Side chains at the interface of a minibinder and a DUF3486 family protein

The target is a DUF3486 family protein from Actinomycetota, possibly a single domain of it: MGDVGGRIEESKNWFERAASRVPGYKGYKEKEWRREADKIQRRFTADRLEAGRRALEDVALAISRRGTLDMMGVVDTVQRKLRTVKDRYLYADYGYAGWFNAVKVDEVVLDAMYQLDVEAQEAALAIEQLAKSLDADSPSLRADVKILEDKIEALDEFFAKREHAITGAGR

The starting design is a 77-residue minibinder: DDDDEDFAIELLSAATSMFYEEKESGDFTKDDLEKIPEIFLKGMKMLADSGNSDASIEAFPLGTEAFYFILSLINKL

A model of the two together, with the target as the first chain:
Amino acid sequence: MGDVGGRIEESKNWFERAASRVPGYKGYKEKEWRREADKIQRRFTADRLEAGRRALEDVALAISRRGTLDMMGVVDTVQRKLRTVKDRYLYADYGYAGWFNAVKVDEVVLDAMYQLDVEAQEAALAIEQLAKSLDADSPSLRADVKILEDKIEALDEFFAKREHAITGAGR
Amino acid sequence: DDDDEDFAIELLSAATSMFYEEKESGDFTKDDLEKIPEIFLKGMKMLADSGNSDASIEAFPLGTEAFYFILSLINKL
């Protein structure tokens, strides 16, 4: 598994030549693959955010025991934002928007979708890890929660960009 | 279930091996081109359904990368 990307990159020119020799291949399954991948990838992202949200519940409990009322409000706000972004990723419905309706898509759009999915996955993993590392006793707690909030807001921006790429594809 | 995670990682590994075997043989069929993306998707779905372990979390983005790379190659046909 660890060298999959490297091996695939080395094979790119060979694969293009070999695939062009396949009689009768028309690529008609790509729409269904794109739709299935969309659901799976959004589910992965949403699941990382739910893990982060659960970690925030534990932090909120610890903050409650300390009696730091302003931090309780800050953490509650971030938890609500996280839940909102999680639900947007999990329950999005694009119907037969351009990316899911085109037989062939522009390579620029394909690359954009790849980058947006990778960035969302990285952001969601970072959000989960940061949320799990929060320490109610840490002198840096307020700063750490602010970093978490910024990452959540960035992920919401990736969601919006992804939606635009999906609906703008398939001219 | 931990068995589901191991199987999903094995599916992604198998899809990678099939891709390289078809590369080395030089004999792709339509069925071969269709099976590889489907196996990647199956493995990714199983990781998403079952995986909260570090191994599953690390494997999923690699599956995403491989899937988009293969999709890019097929899209050029």

The binder has three helices. The first lies near target Arg7, Trp14 and Phe15, and the second follows target Trp33 and Ile40. The third reaches from target Phe44 and Gln121 past Tyr114 to Glu107. Every structure here is a model, and computation, not experiment, decides whether a replacement strengthens binding, weakens it or leaves it alone. Each design is built on and compared with the reference, the best design so far. Replacements are always in the binder.

Problem 1. Phe60, in helix 3, rests against target Ile40, Gln41, Phe44 and Gln121. What does Phe60Leu do? Solution. It is predicted to be harmful. The binder shifts, and leucine keeps only target Phe44. Although still hydrophobic, it probably cannot span the surface that the ring covers.

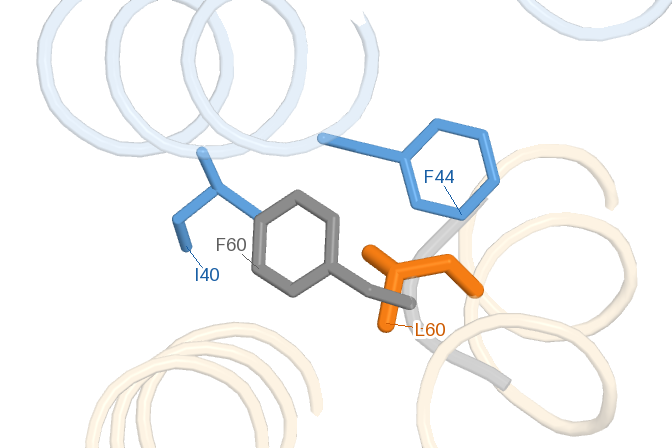
Phe60Leu beside target Ile40 and Phe44, with the old binder laid onto the new pose; close-ups show the old side chain gray, the new one orange and target residues blue. Only one of the repeated predictions is pictured each time, with dashes for its possible hydrogen bonds; the discussion ignores those that don't recur across predictions.

Problem 2. Lys30, in helix 2, leans on target Val22 and Tyr25. How does Lys30Val fare? Solution. The replacement is predicted to be harmless, but brings no gain. Valine makes no lasting contact with the target, suggesting that the lysine's packing contributes little.

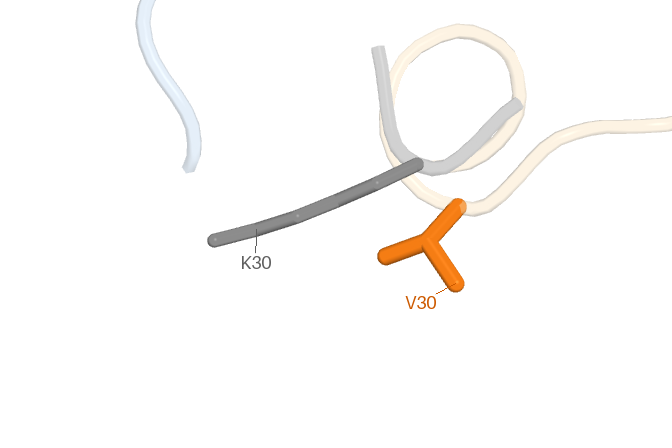
Lys30Val, with the old binder laid onto the new pose and no target residue near enough to draw.

Problem 3. Can Phe60Met stand in for the ring that meets target Ile40, Gln41, Phe44 and Gln121? Solution. A weaker binder is expected. Methionine, like leucine, retains only target Phe44, and binder Leu41 loses target Ile40. A flexible chain seems a poor substitute for a broad, flat face.

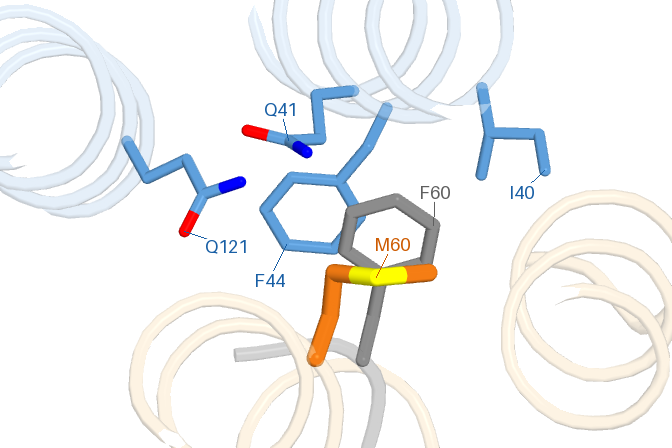
Phe60Met among target Ile40, Gln41, Phe44 and Gln121.

Problem 4. Leu41, in helix 2, contacts target Trp33, Glu36, Ala37 and Ile40. Tyr68, in helix 3, lies against target Leu110, Met113 and Tyr114 and hydrogen-bonds to Asp117. What follows from Leu41Pro/Tyr68Glu? Solution. The pair is predicted to be very harmful, and the binder cannot be placed reliably. Proline may disrupt the helix, while glutamate removes a ring and could repel target Asp117. Either or both may be responsible.

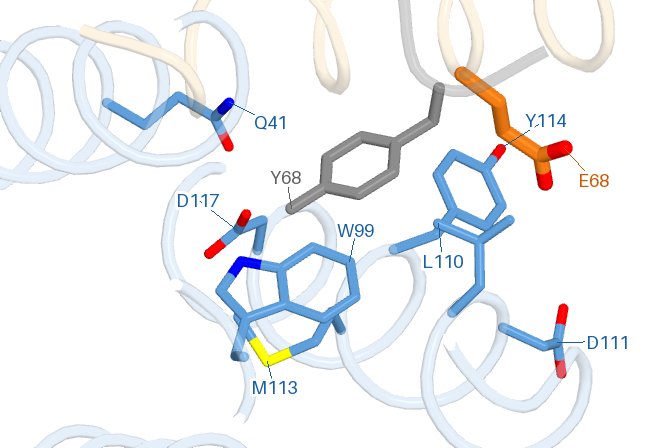
Tyr68Glu laid onto the earlier pose, near target Leu110, Met113, Tyr114 and Asp117.

Problem 5. Glu34, in helix 2, touches target Lys29 and Trp33. What is the effect of Glu34Val? Solution. Predicted binding is essentially unchanged. Valine keeps target Trp33 in a shifted pose, while binder Lys23 loses target Trp14. The acid appears dispensable here.

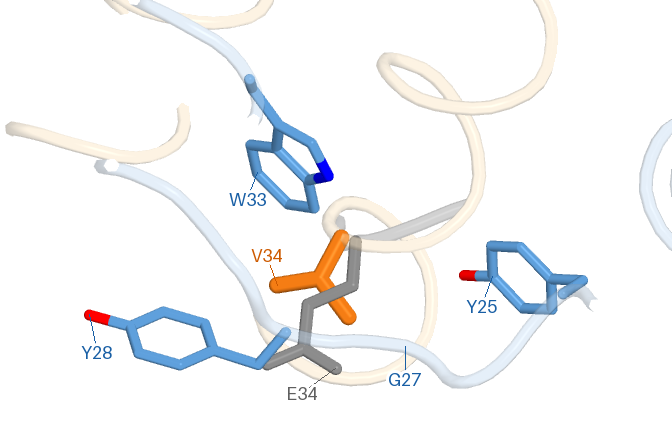
Glu34Val near target Tyr25, Tyr28 and Trp33, with the old binder laid onto the new pose.

Problem 6. Thr16, in helix 1, only grazes target Val4. Does Thr16Val matter? Solution. It is predicted to be harmless. Valine settles against target Arg7, and other contacts come and go. The side chains are similar in shape, and the hydroxyl seems to do little for the interface.

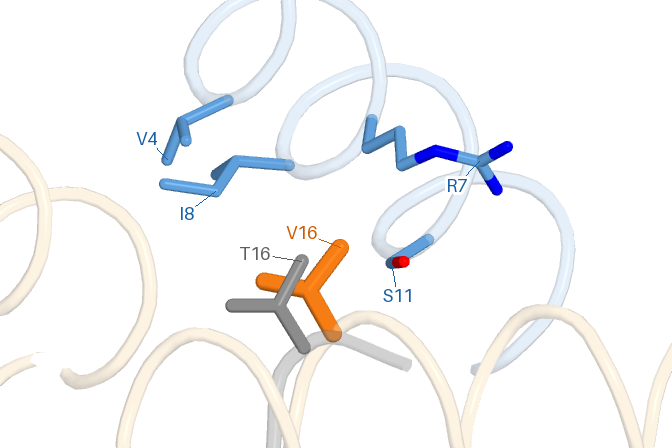
Thr16Val beside target Val4, Arg7, Ile8 and Ser11.

Problem 7. Tyr20, also in helix 1, lies against target Arg7. What happens with Tyr20Arg? Solution. The design is expected to bind about as well as the reference. The pose moves, and the new arginine finds no regular partner. The tyrosine's contact is probably peripheral.

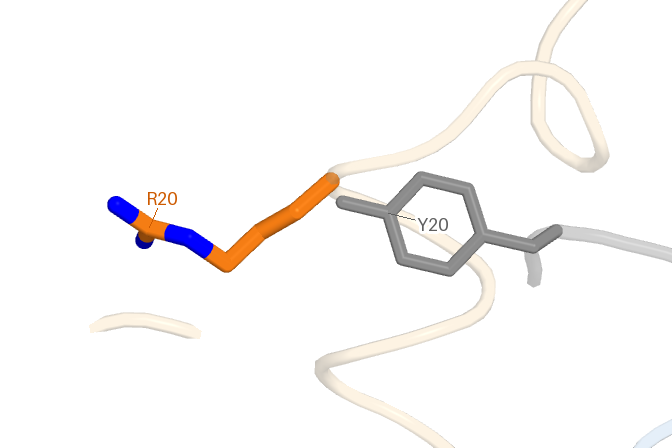
Tyr20Arg, with the old binder laid onto the new pose and no target residue within drawing range.

Problem 8. How does Glu34Leu do at the position touching target Lys29 and Trp33? Solution. This replacement is predicted to be harmless too. Leucine merely brushes target Tyr25 and Trp33, and the binder shifts, meeting target Trp14 through different residues. As with valine, there seems to be no pocket here to reward a hydrophobic side chain.

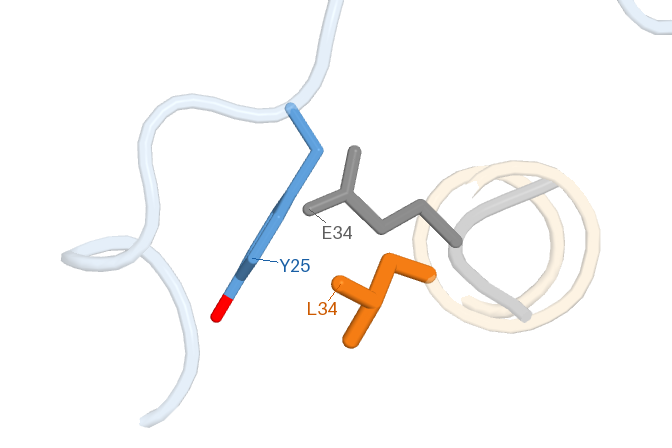
Glu34Leu near target Tyr25, with the old binder laid onto the new pose.

Problem 9. Lys76, at the end of helix 3, forms a salt bridge with target Glu107 but also sits near the positive target Lys12. What does Lys76Pro do? Solution. The design is expected to be a weaker binder. Proline touches target Lys12, but the salt bridge disappears, binder Leu73 loses target Phe15, and binder Ile74 loses target Tyr25. The missing charge pair and a disturbed helix end probably outweigh any relief from repulsion.

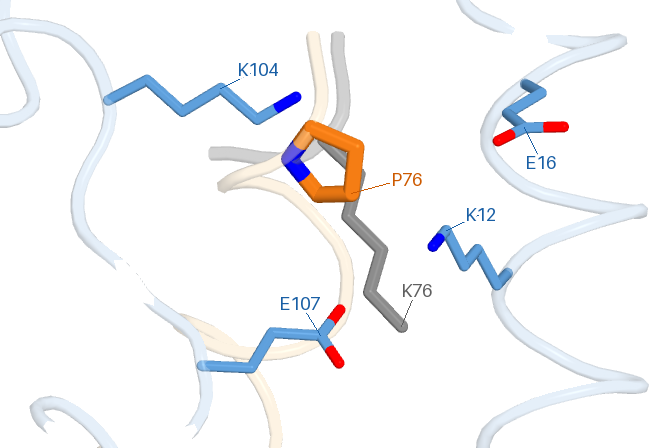
Lys76Pro with target Lys12, Glu16, Lys104 and Glu107.

Problem 10. What if Phe60Asp puts an acid where the ring meets target Ile40, Gln41, Phe44 and Gln121? Solution. A much weaker binder is expected, and no dependable pose emerges. Aspartate likely gives up the packing and also pays to shed water against a partly hydrophobic surface.

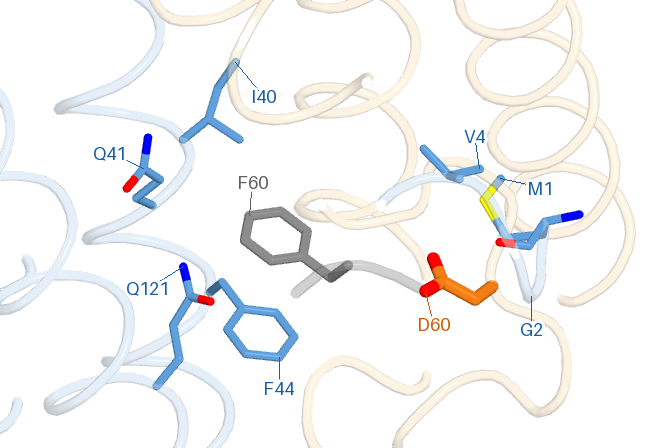
Phe60Asp laid onto the earlier pose, near target Ile40, Gln41, Phe44 and Gln121.

Problem 11. Glu34 touches target Lys29 and Trp33, while Tyr68 meets target Leu110, Met113, Tyr114 and Asp117. How does Glu34Lys/Tyr68Leu fare? Solution. It is predicted to be very harmful, leaving the binder's placement uncertain. Since position 34 accepts other replacements, suspicion falls on losing the tyrosine's ring and hydrogen bond. However, the new lysine could repel target Lys29, and neither change is tested alone.

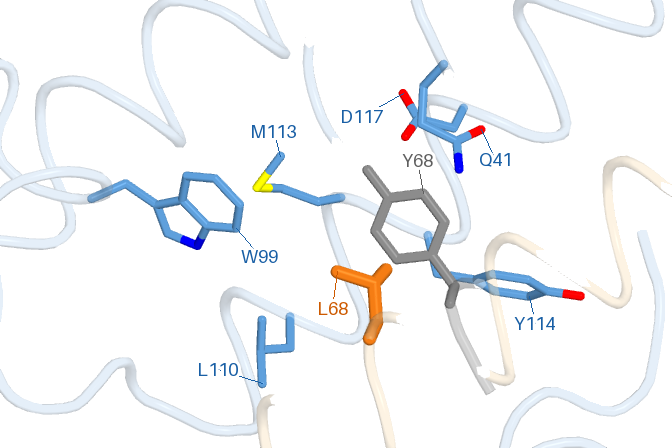
Tyr68Leu among target Leu110, Met113, Tyr114 and Asp117.

Problem 12. Pro61, in helix 3, makes only glancing contact with target Gln121. What comes of Pro61Leu? Solution. It is predicted to be helpful, and this design becomes the reference. In a shifted pose, leucine packs against target Gln121 and Leu125. It probably fills space that proline cannot reach, extending the hydrophobic patch beside binder Phe60, and it may also steady the helix.

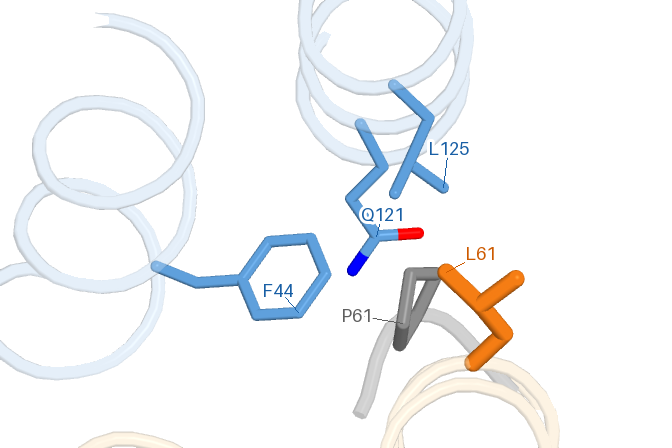
Pro61Leu with target Phe44, Gln121 and Leu125, the old binder laid onto the new pose.

Problem 13. In the new reference, Glu38 of helix 2 contacts target Tyr25, Lys26, Tyr28 and Trp33 and hydrogen-bonds to the backbone of Gly27. What does Glu38Trp change? Solution. Little, as it is predicted to be harmless, and the reference stands. Tryptophan keeps only target Tyr25 and Tyr28. Aromatic packing may roughly repay the lost hydrogen bond and other contacts.

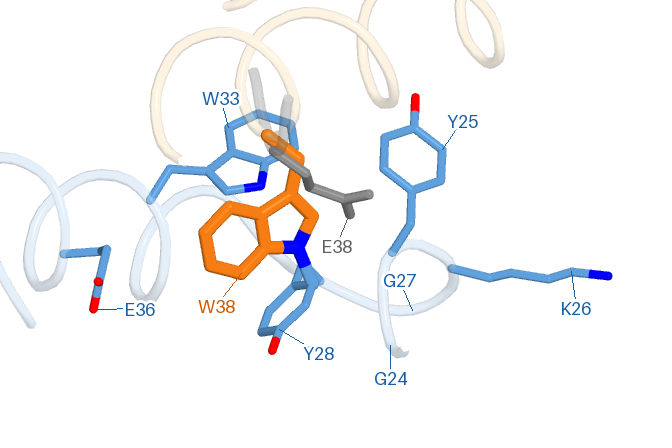
Glu38Trp near target Tyr25, Gly27, Tyr28 and Trp33.

Problem 14. In helix 2 of the reference, Lys30 has no persistent target contact, and Asp32 just brushes target Lys12. What is the effect of Lys30Glu/Asp32Ser? Solution. The design is expected to be a stronger binder, so both replacements join Pro61Leu in the reference. Neither new residue holds onto the target, though a backbone hydrogen bond to target Lys104 passes from binder Asn75 to Ile74. The contacts do not explain the gain, and neither replacement can be credited alone.

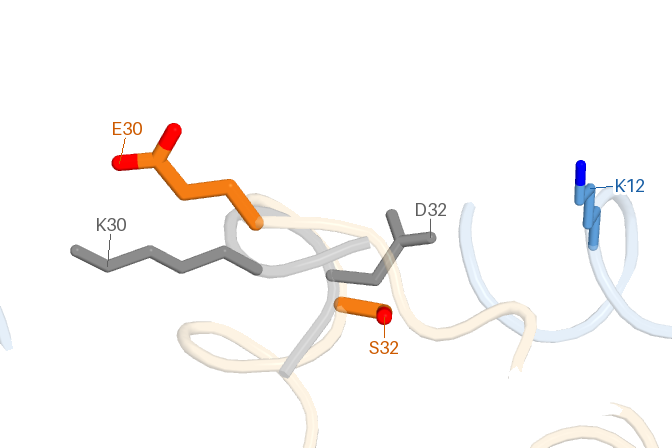
Lys30Glu/Asp32Ser, with target Lys12.

Problem 15. Ile74, in helix 3, touches target Glu30 and Trp33, and its backbone hydrogen-bonds to target Lys104. Does the isomer swap Ile74Leu matter? Solution. It is predicted to be helpful and is carried into the reference. Leucine keeps the hydrogen bond and nestles among target Trp14, Tyr25 and Trp33. The pose shifts, and binder Asp27 gains a salt bridge with target Arg21. Branching farther from the backbone may fit these rings better, and leucine generally favors helices more than isoleucine does.

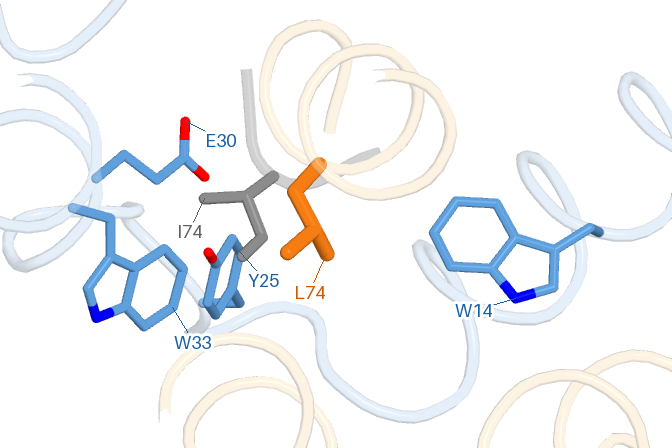
Ile74Leu among target Trp14, Tyr25, Glu30 and Trp33, with the old binder laid onto the new pose.

Problem 16. Pro37, in helix 2, sits against target Trp33. How does Pro37Ile fare? Solution. It is predicted to be harmful. Isoleucine keeps target Trp33 and adds Phe15, but the binder moves. Binder Asp27 loses its salt bridge, and binder Glu38 and Leu41 lose target Trp33 and Ala37, respectively. Proline's compact shape may be what lets its neighbors seat properly.

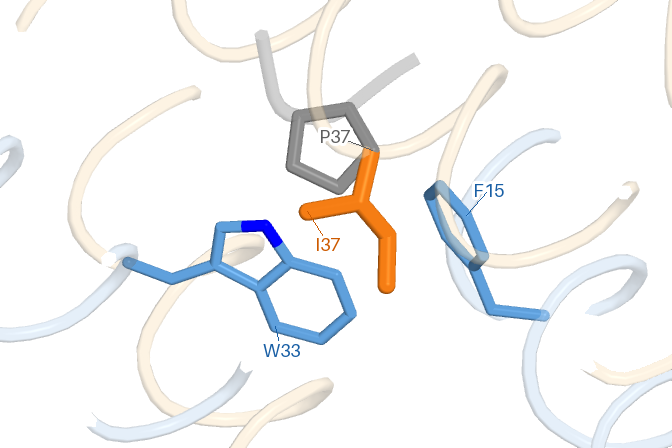
Pro37Ile with target Phe15 and Trp33.

Problem 17. Lys23, in helix 1, rests on target Trp14. What does Lys23Gln do? Solution. Binding is expected to stay about level, so the reference is kept. Glutamine retains target Trp14 and hydrogen-bonds to the backbone of target Glu10, while its own backbone bonds to target Arg17. Such bonds may simply replace bonds to water, for little net gain.

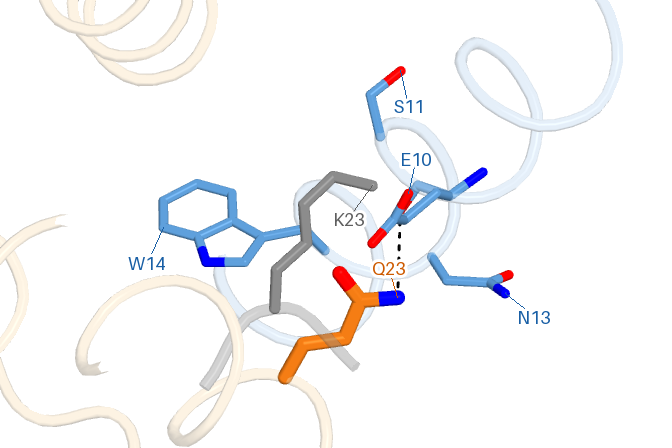
Lys23Gln beside target Glu10, Ser11, Asn13 and Trp14.

Problem 18. Thr64, in helix 3, hydrogen-bonds to target Gln41 and Gln121. What follows from Thr64His? Solution. It is predicted to be harmless, without displacing the reference. Histidine packs against target Tyr114 and Asp117 instead, while binder Tyr68 loses target Met113 and its hydrogen bond to Asp117. The new packing may offset the losses, and that tyrosine hydrogen bond does not appear essential.

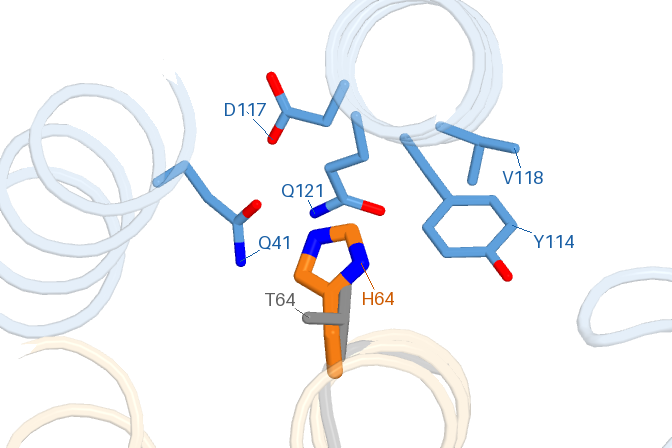
Thr64His among target Gln41, Tyr114, Asp117 and Gln121.

The best design overall carries Lys30Glu/Asp32Ser/Pro61Leu/Ile74Leu. It is expected to be a far stronger binder than the start, and its interface is modelled with confidence.

Its sequence is: DDDDEDFAIELLSAATSMFYEEKESGDFTEDSLEKIPEIFLKGMKMLADSGNSDASIEAFLLGTEAFYFILSLLNKL

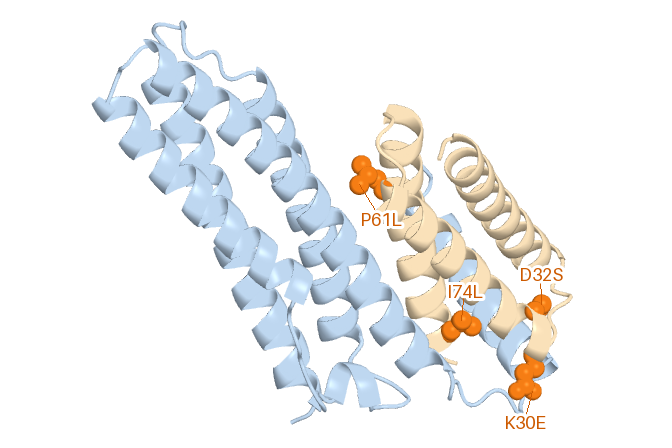
The final complex, with the target pale blue, the binder pale orange and side chains that differ from the start as orange spheres.

For this target, the predictions favor well-fitted hydrophobic packing, chiefly from helix 3. Binder position 60 does best with phenylalanine against target Ile40, Gln41 and Phe44. Leucine at 61 extends that patch to target Gln121 and Leu125, and leucine at 74 suits target Trp14, Tyr25 and Trp33. Binder Tyr68, against target Met113, Tyr114 and Asp117, and binder Leu41, along target Trp33 to Ile40, also seem worth keeping, though that evidence comes only from paired replacements.

The predictions further favor proline over isoleucine at binder position 37, lysine over proline at 76 near target Glu107, and Glu30 with Ser32 as a pair. Binder positions 16, 20, 23, 34, 38 and 64 tolerate the single replacements tried, without benefit. They argue against aliphatic or, above all, acidic side chains at 60, against the paired changes that remove Tyr68, and against gaining a local contact at the expense of the surrounding fit.